Client: The target is a DUF1652 domain-containing protein from Pseudomonadaceae: MNRLTFAKALELMKLHFHPFGFEATLETPTSLLVRVFDLTTGDTLLTVTGIRCSTAPSLDDVERIIRTVESDLEVILEDRIPRAM

The starting nanobody is: EVQLVESGGGLVQPGGSLRLSCAASGFDSSDYGMSWVRQAPGKGLEWVATINSVGDYTDYVDSVKGRFTISRDNAKKSLYLQMNSLRAEDTAVYYCAKSILTSSGDWSHYRGQGTLVTVSS

Co-folded model of the target and the binder:
Amino acid sequence: MNRLTFAKALELMKLHFHPFGFEATLETPTSLLVRVFDLTTGDTLLTVTGIRCSTAPSLDDVERIIRTVESDLEVILEDRIPRAM
Amino acid sequence: EVQLVESGGGLVQPGGSLRLSCAASGFDSSDYGMSWVRQAPGKGLEWVATINSVGDYTDYVDSVKGRFTISRDNAKKSLYLQMNSLRAEDTAVYYCAKSILTSSGDWSHYRGQGTLVTVSS
């Protein structure tokens, strides 16, 4: 299982969520806080706390975090702006 | 499908105790932080307690510190709230929820249906 630096893991997550802003910090060595925000206004859309993470996440960890944050974000976006697909 | 089901509410006299449980299914709850929130009759939602994914960090609203204890059992996908020294002002519907703060304010997707706690003499 390949491990990433936390900085590299954060870079991958930020790229995925563009054009939304994305910040993540470790609350503890095992727990992550994530903030998704509007890049142009800086307004926070959601904050998720307590997500399982480590100081050296794997790619599987990054994918898992992305999926959960995407799912939570989609709920908020459906409440504000209906999706056309 | 994500499901959270609260239980353990009931009628209790002031000074009594109750233990609330929350069963999680449809997702790996052990990967996420969890919280208890409550809604008193005619009031808005109030955050009560939070616990991180591994259970090594907890926090509480000041009004319940020393009286309530949040805990979890990740093997059983369960969240608990031990409530001691109950007071009339603790009367509320109690919800377990994922630890998410949103701009929209619609919590229905992130919490269960709740369990009623009534503290009355």

Consultant: All structures and binding effects discussed here are computed predictions, not experimental measurements.

Client: Numbering sequentially along each chain, the binder's CDR3 residue Leu101 makes a backbone hydrogen bond with target Thr47. What does Leu101Arg do?

Consultant: It makes essentially no predicted difference, so leucine stays. Arginine keeps the bond to this target strand, probably because the pairing needs only main-chain atoms.

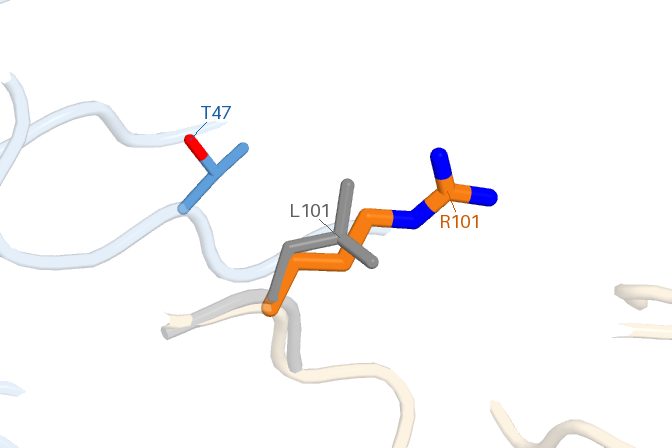
Leu101Arg beside target Thr47, with the old side chain gray, the new one orange and target residues blue. Dashes in these pictures mark polar contacts in a single prediction; the discussion ignores those that don't recur across predictions.

Client: Next is Asp31Thr in CDR1 with Ser53Asn in CDR2. Asp31 has a backbone bond and salt bridge with target Arg52, while Ser53 hydrogen-bonds to the target backbone at Gly50 and Arg52.

Consultant: This variant underperforms badly in silico, with no reliable binding mode. Losing the charge pair or crowding the serine's position could be responsible.

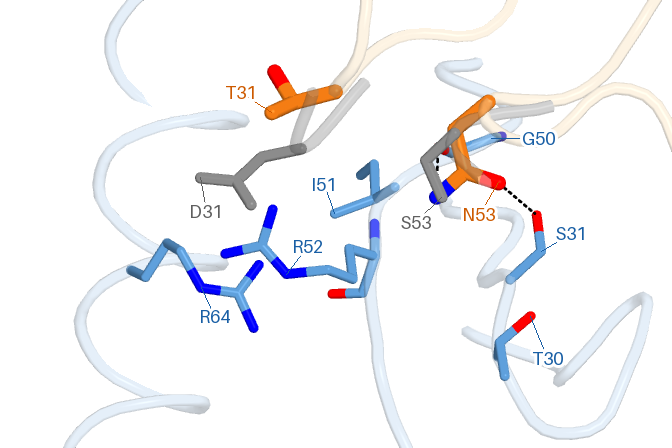
Asp31Thr and Ser53Asn near target Gly50 and Arg52.

Client: In CDR3, Tyr110 rests against target Asp72 and Val75 and hydrogen-bonds to the Asp72 backbone. How does Tyr110Glu fare?

Consultant: It is expected to hurt, and the binder's placement becomes uncertain. Glutamate likely brings repulsion from Asp72 while removing a ring that covers the target helix.

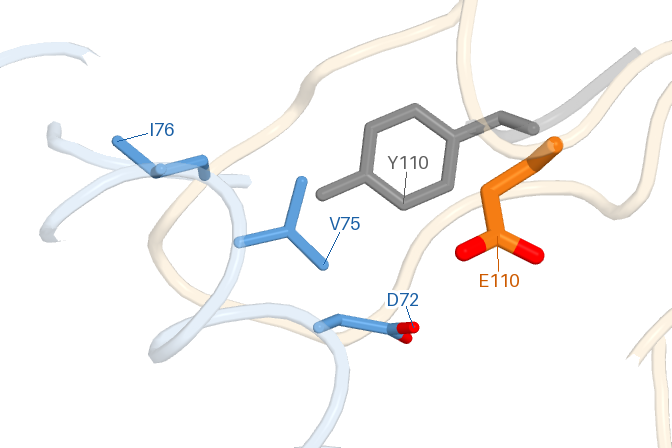
Tyr110Glu laid onto the baseline pose, beside target Asp72, Val75 and Ile76.

Client: And Ser99Thr? That CDR3 serine pairs its backbone with target Thr49.

Consultant: Threonine underperforms in silico, leaving no dependable contacts to inspect. Its branched side chain may fit poorly where the two backbones come together.

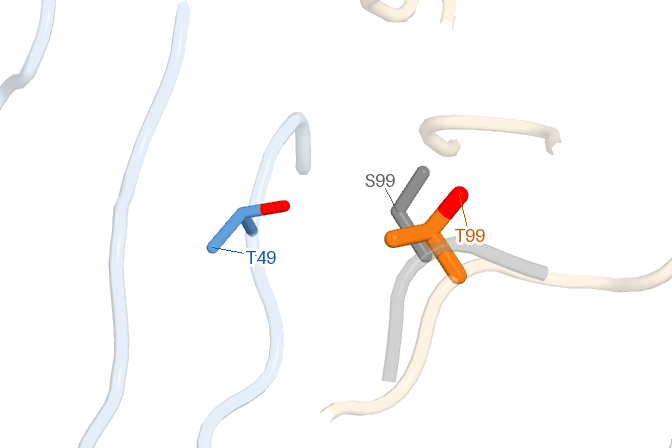
Ser99Thr next to target Thr49.

Client: What about Asp31Glu with Gly33Ile? In CDR1, Asp31 holds target Arg52, and Gly33 shares a backbone bond with target Gly50.

Consultant: Together they are expected to hurt severely, and no convincing complex emerges. Glutamate preserves the charge, so bulk replacing glycine is my suspicion, but neither mutation is isolated.

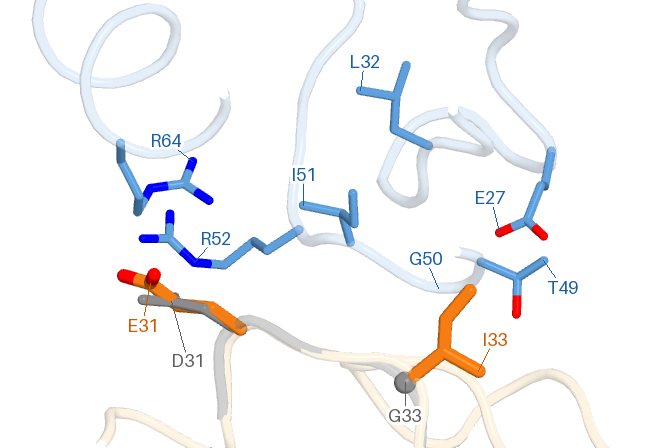
Asp31Glu and Gly33Ile overlaid on the baseline pose, near target Gly50 and Arg52.

Client: Tyr110Asp also replaces the binder's ring against target Asp72 and Val75. What happens?

Consultant: It underperforms by a wide margin in silico, with its docking unresolved. As with glutamate, an acid seems ill suited to this partly acidic, partly hydrophobic patch.

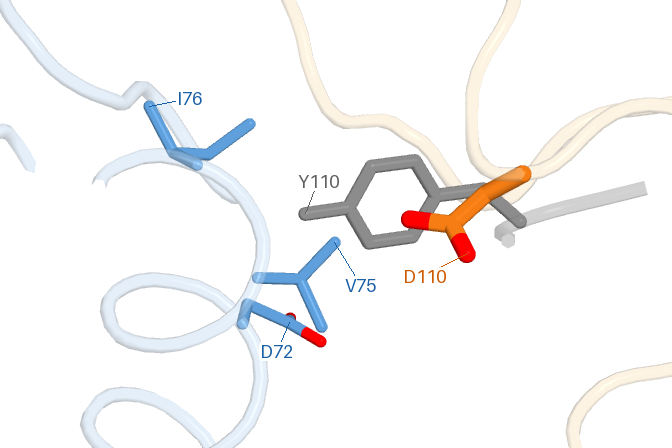
Tyr110Asp facing target Asp72, Val75 and Ile76.

Client: Consider Ser30Arg with Ser99Tyr. Ser30 in CDR1 has no consistent target contact, whereas Ser99 pairs with target Thr49.

Consultant: The combination is expected to hurt greatly, and the binder cannot be placed reliably. Crowding at position 99 would agree with the threonine result, though the arginine could contribute.

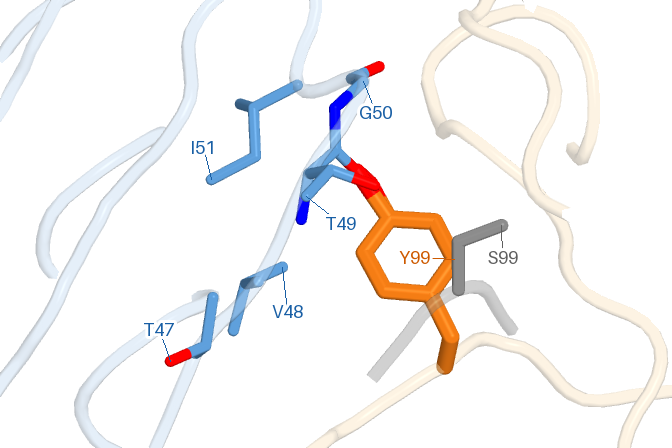
Ser99Tyr alongside target Thr47 through Ile51.

Client: In CDR3, Lys98 forms a salt bridge with target Asp72, and Asp106 sits near the like-charged target Asp79. What of Lys98Thr with Asp106Met?

Consultant: In silico the pair underperforms heavily, without a trustworthy pose. Losing the salt bridge may outweigh any relief from repulsion, although the two effects cannot be separated.

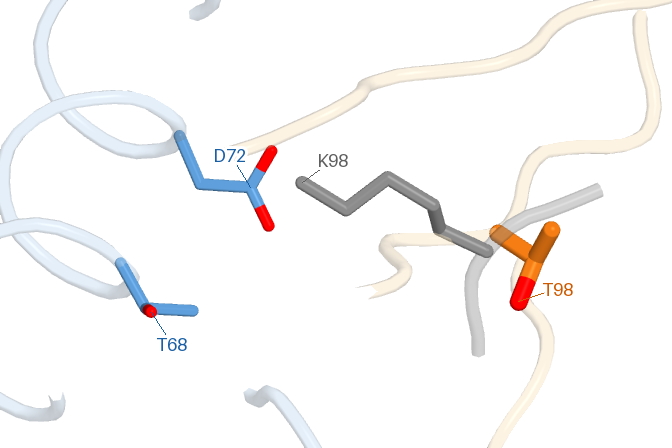
Lys98Thr near target Thr68 and Asp72.

Client: Ile100, also in CDR3, touches target Val48 and Asp72, spanning strand and helix. How does Ile100Val compare?

Consultant: It outperforms the starting design in silico and becomes the baseline. Valine keeps both contacts, and binder Asn52 gains a hydrogen bond to target Ser31. Being one carbon smaller, valine may let the binder settle more comfortably.

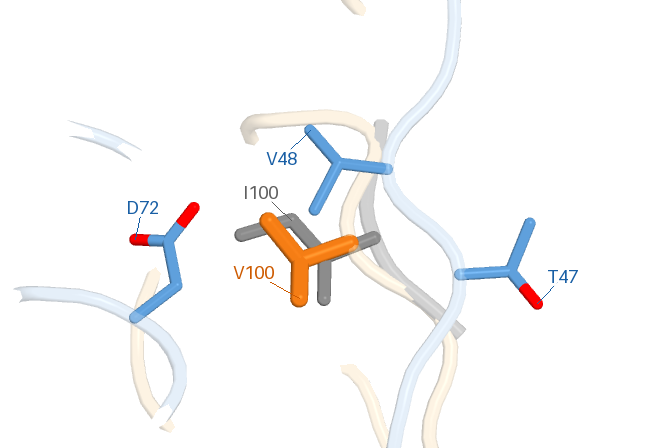
Ile100Val with target Thr47, Val48 and Asp72.

Client: Suppose that valine, against target Val48 and Asp72, changes again through Val100Pro.

Consultant: That is expected to hurt sharply, so valine stays. No clear binding mode remains. Proline lacks an amide hydrogen and restricts the backbone, which probably disrupts the strand pairing on either side.

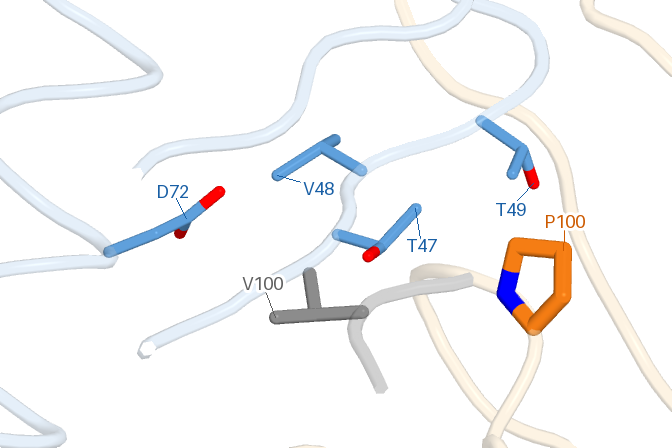
Val100Pro superimposed on the baseline pose, near target Val48, Thr49 and Asp72.

Client: What about Leu101Ile with Ser103Gly in CDR3? Leu101 pairs with target Thr47, and Ser103 now hydrogen-bonds to target Arg80.

Consultant: This pair is expected to help, and both mutations carry forward. Ile101 retains the Thr47 bond, while Gly103 trades the Arg80 contact for a backbone bond with target Leu45. Flexible glycine and strand-favoring isoleucine may extend the pairing, but neither earns the credit alone.

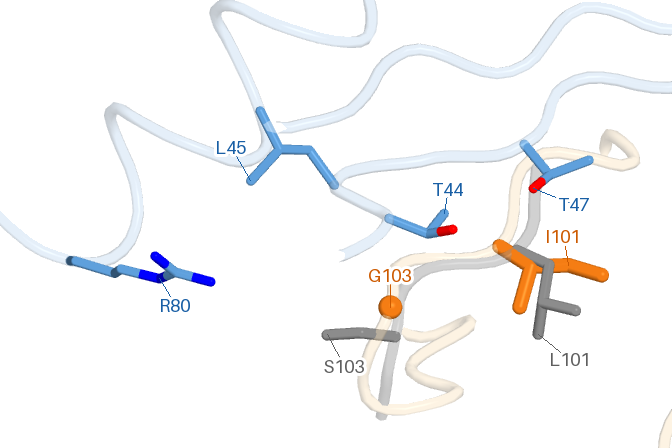
Leu101Ile and Ser103Gly with target Leu45, Thr47 and Arg80.

Client: Next comes Asp31Arg with Tyr57Leu. Binder Asp31 bridges to target Arg52 and touches target Arg64, while Tyr57 in CDR2 leans on target Thr28.

Consultant: The variant underperforms drastically in silico, with no credible placement. A positive charge facing two target arginines is a plausible cause, though losing the tyrosine may also matter.

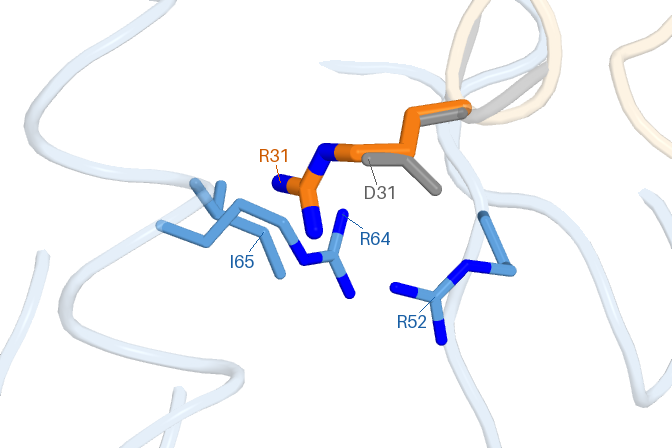
Asp31Arg laid onto the baseline pose, beside target Arg52 and Arg64.

Client: In the baseline, binder Tyr110 touches and hydrogen-bonds to target Asp72. What does Tyr110Phe do?

Consultant: Phenylalanine outperforms tyrosine in silico and is kept. It contacts target Asp72, Val75 and Ile76, although the hydrogen bond goes, as does a backbone bond between binder Gly33 and target Thr49. Alongside the two acidic variants, this suggests that the hydrophobic ring is what the helix favors.

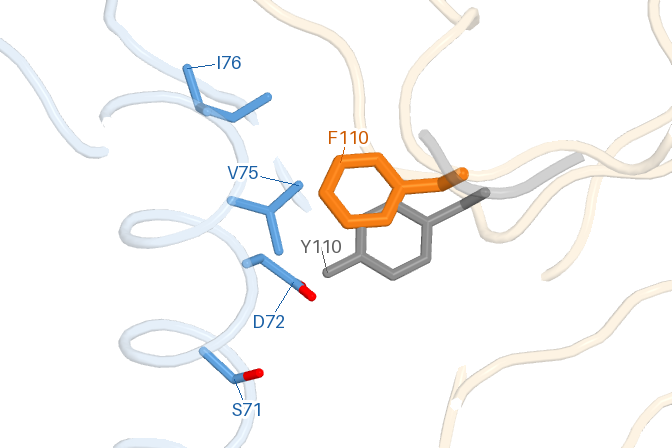
Tyr110Phe against target Asp72, Val75 and Ile76.

Client: Thr102 in CDR3 lies against target Ile76. How about Thr102Val?

Consultant: It is expected to help and joins the baseline. Valine keeps that contact, while binder His109 loses its contact with target Val75 and its hydrogen bond to target Asp79. Swapping a hydroxyl for a methyl preserves the shape and probably suits the nonpolar Ile76 better.

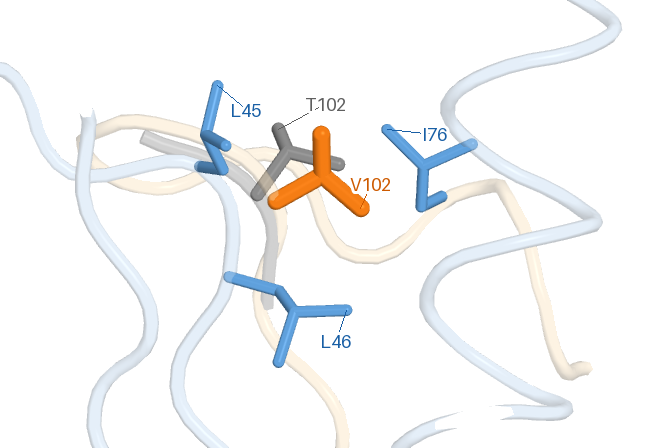
Thr102Val near target Leu45, Leu46 and Ile76.

Client: And Asn52Arg in CDR2, where the asparagine touches target Ser31?

Consultant: It underperforms markedly in silico. The arginine forms a salt bridge with target Glu27, but binder Ser53 loses its backbone pairing with target Gly50, and binder Val100 loses contact with target Asp72. Accommodating the long side chain seems to cost more than the charge pair returns.

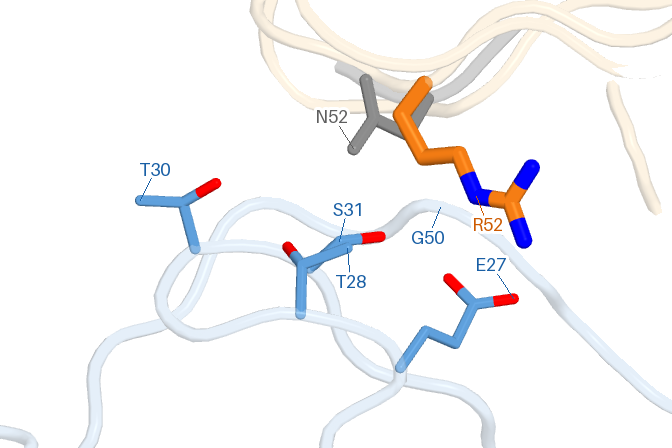
Binder mutation Asn52Arg with target Glu27, Ser31 and Gly50.

Client: Binder Gly33 pairs with the backbone of target Gly50. What follows from Gly33Thr?

Consultant: This mutation is expected to hurt a great deal. Threonine keeps the bond and presses against Gly50, and binder His109 regains its bond to target Asp79. However, binder Ser53 loses its bonds to Gly50, and binder Asn52 leaves target Ser31. The added bulk probably pushes CDR2 away.

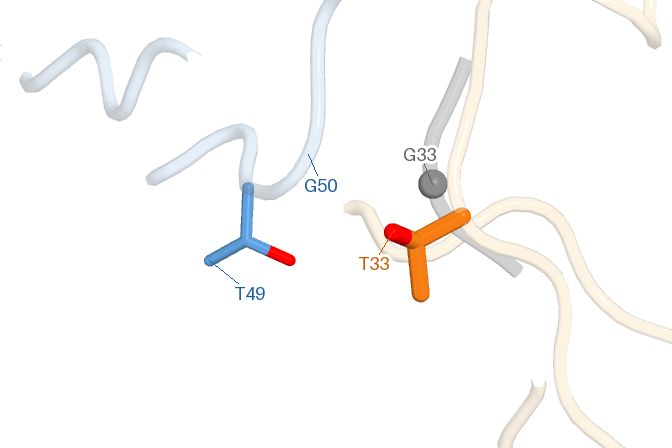
Gly33Thr beside target Thr49 and Gly50.

Client: Tyr32 in CDR1 rests on target Ile51 and Thr68. What does Tyr32Asn change?

Consultant: The variant is about level with the baseline in silico, so tyrosine stays. Asparagine only grazes target Gly50 and Thr68, and the contacts do not explain why losing the ring costs so little.

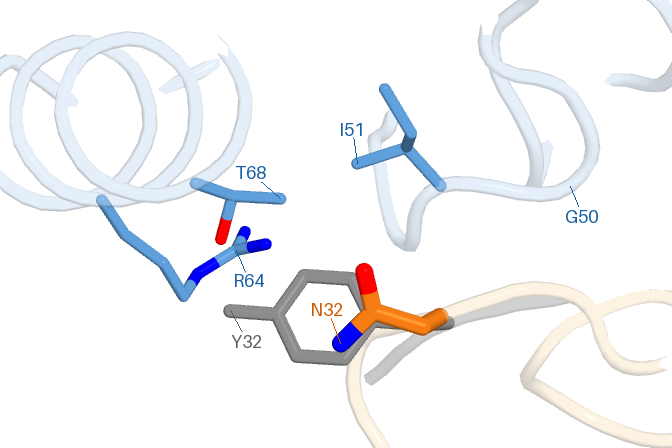
Tyr32Asn near target Gly50, Ile51 and Thr68.

Client: Which design is best overall?

Consultant: The one carrying Ile100Val, Leu101Ile, Thr102Val, Ser103Gly and Tyr110Phe, which far outperforms the start in silico and has a confidently predicted interface: EVQLVESGGGLVQPGGSLRLSCAASGFDSSDYGMSWVRQAPGKGLEWVATINSVGDYTDYVDSVKGRFTISRDNAKKSLYLQMNSLRAEDTAVYYCAKSVIVGSGDWSHFRGQGTLVTVSS

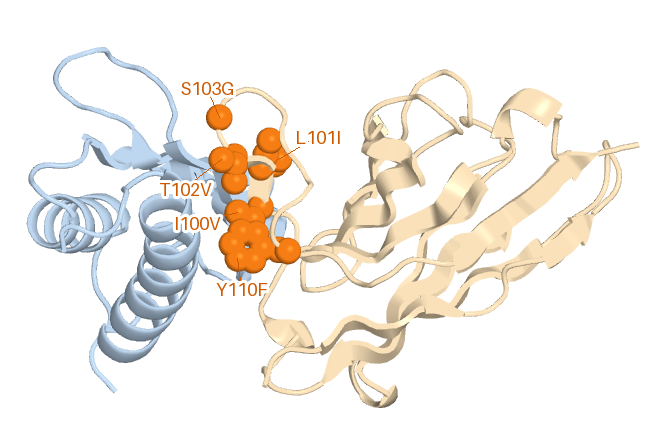
The final complex, with the target pale blue, the binder pale orange and side chains that differ from the start as orange spheres.

Client: What does this target want from a binder?

Consultant: The predictions favor backbone pairing along target Leu45 to Arg52, through binder positions 31, 33, 53, 99, 101 and 103. Small residues appear important where the chains meet, particularly binder Gly33 and Ser99, and possibly Ser53. Binder positions 32 and 101 look more tolerant.

Against the target helix, they favor nonpolar binder side chains: compact valines at 100 and 102, and phenylalanine at 110. The salt bridges from binder Asp31 to target Arg52 and binder Lys98 to target Asp72 seem worth keeping, though that evidence comes from paired mutations. In the binder, the predictions argue against acids at 110, proline at 100, arginine at 52 and extra bulk at 33 or 99.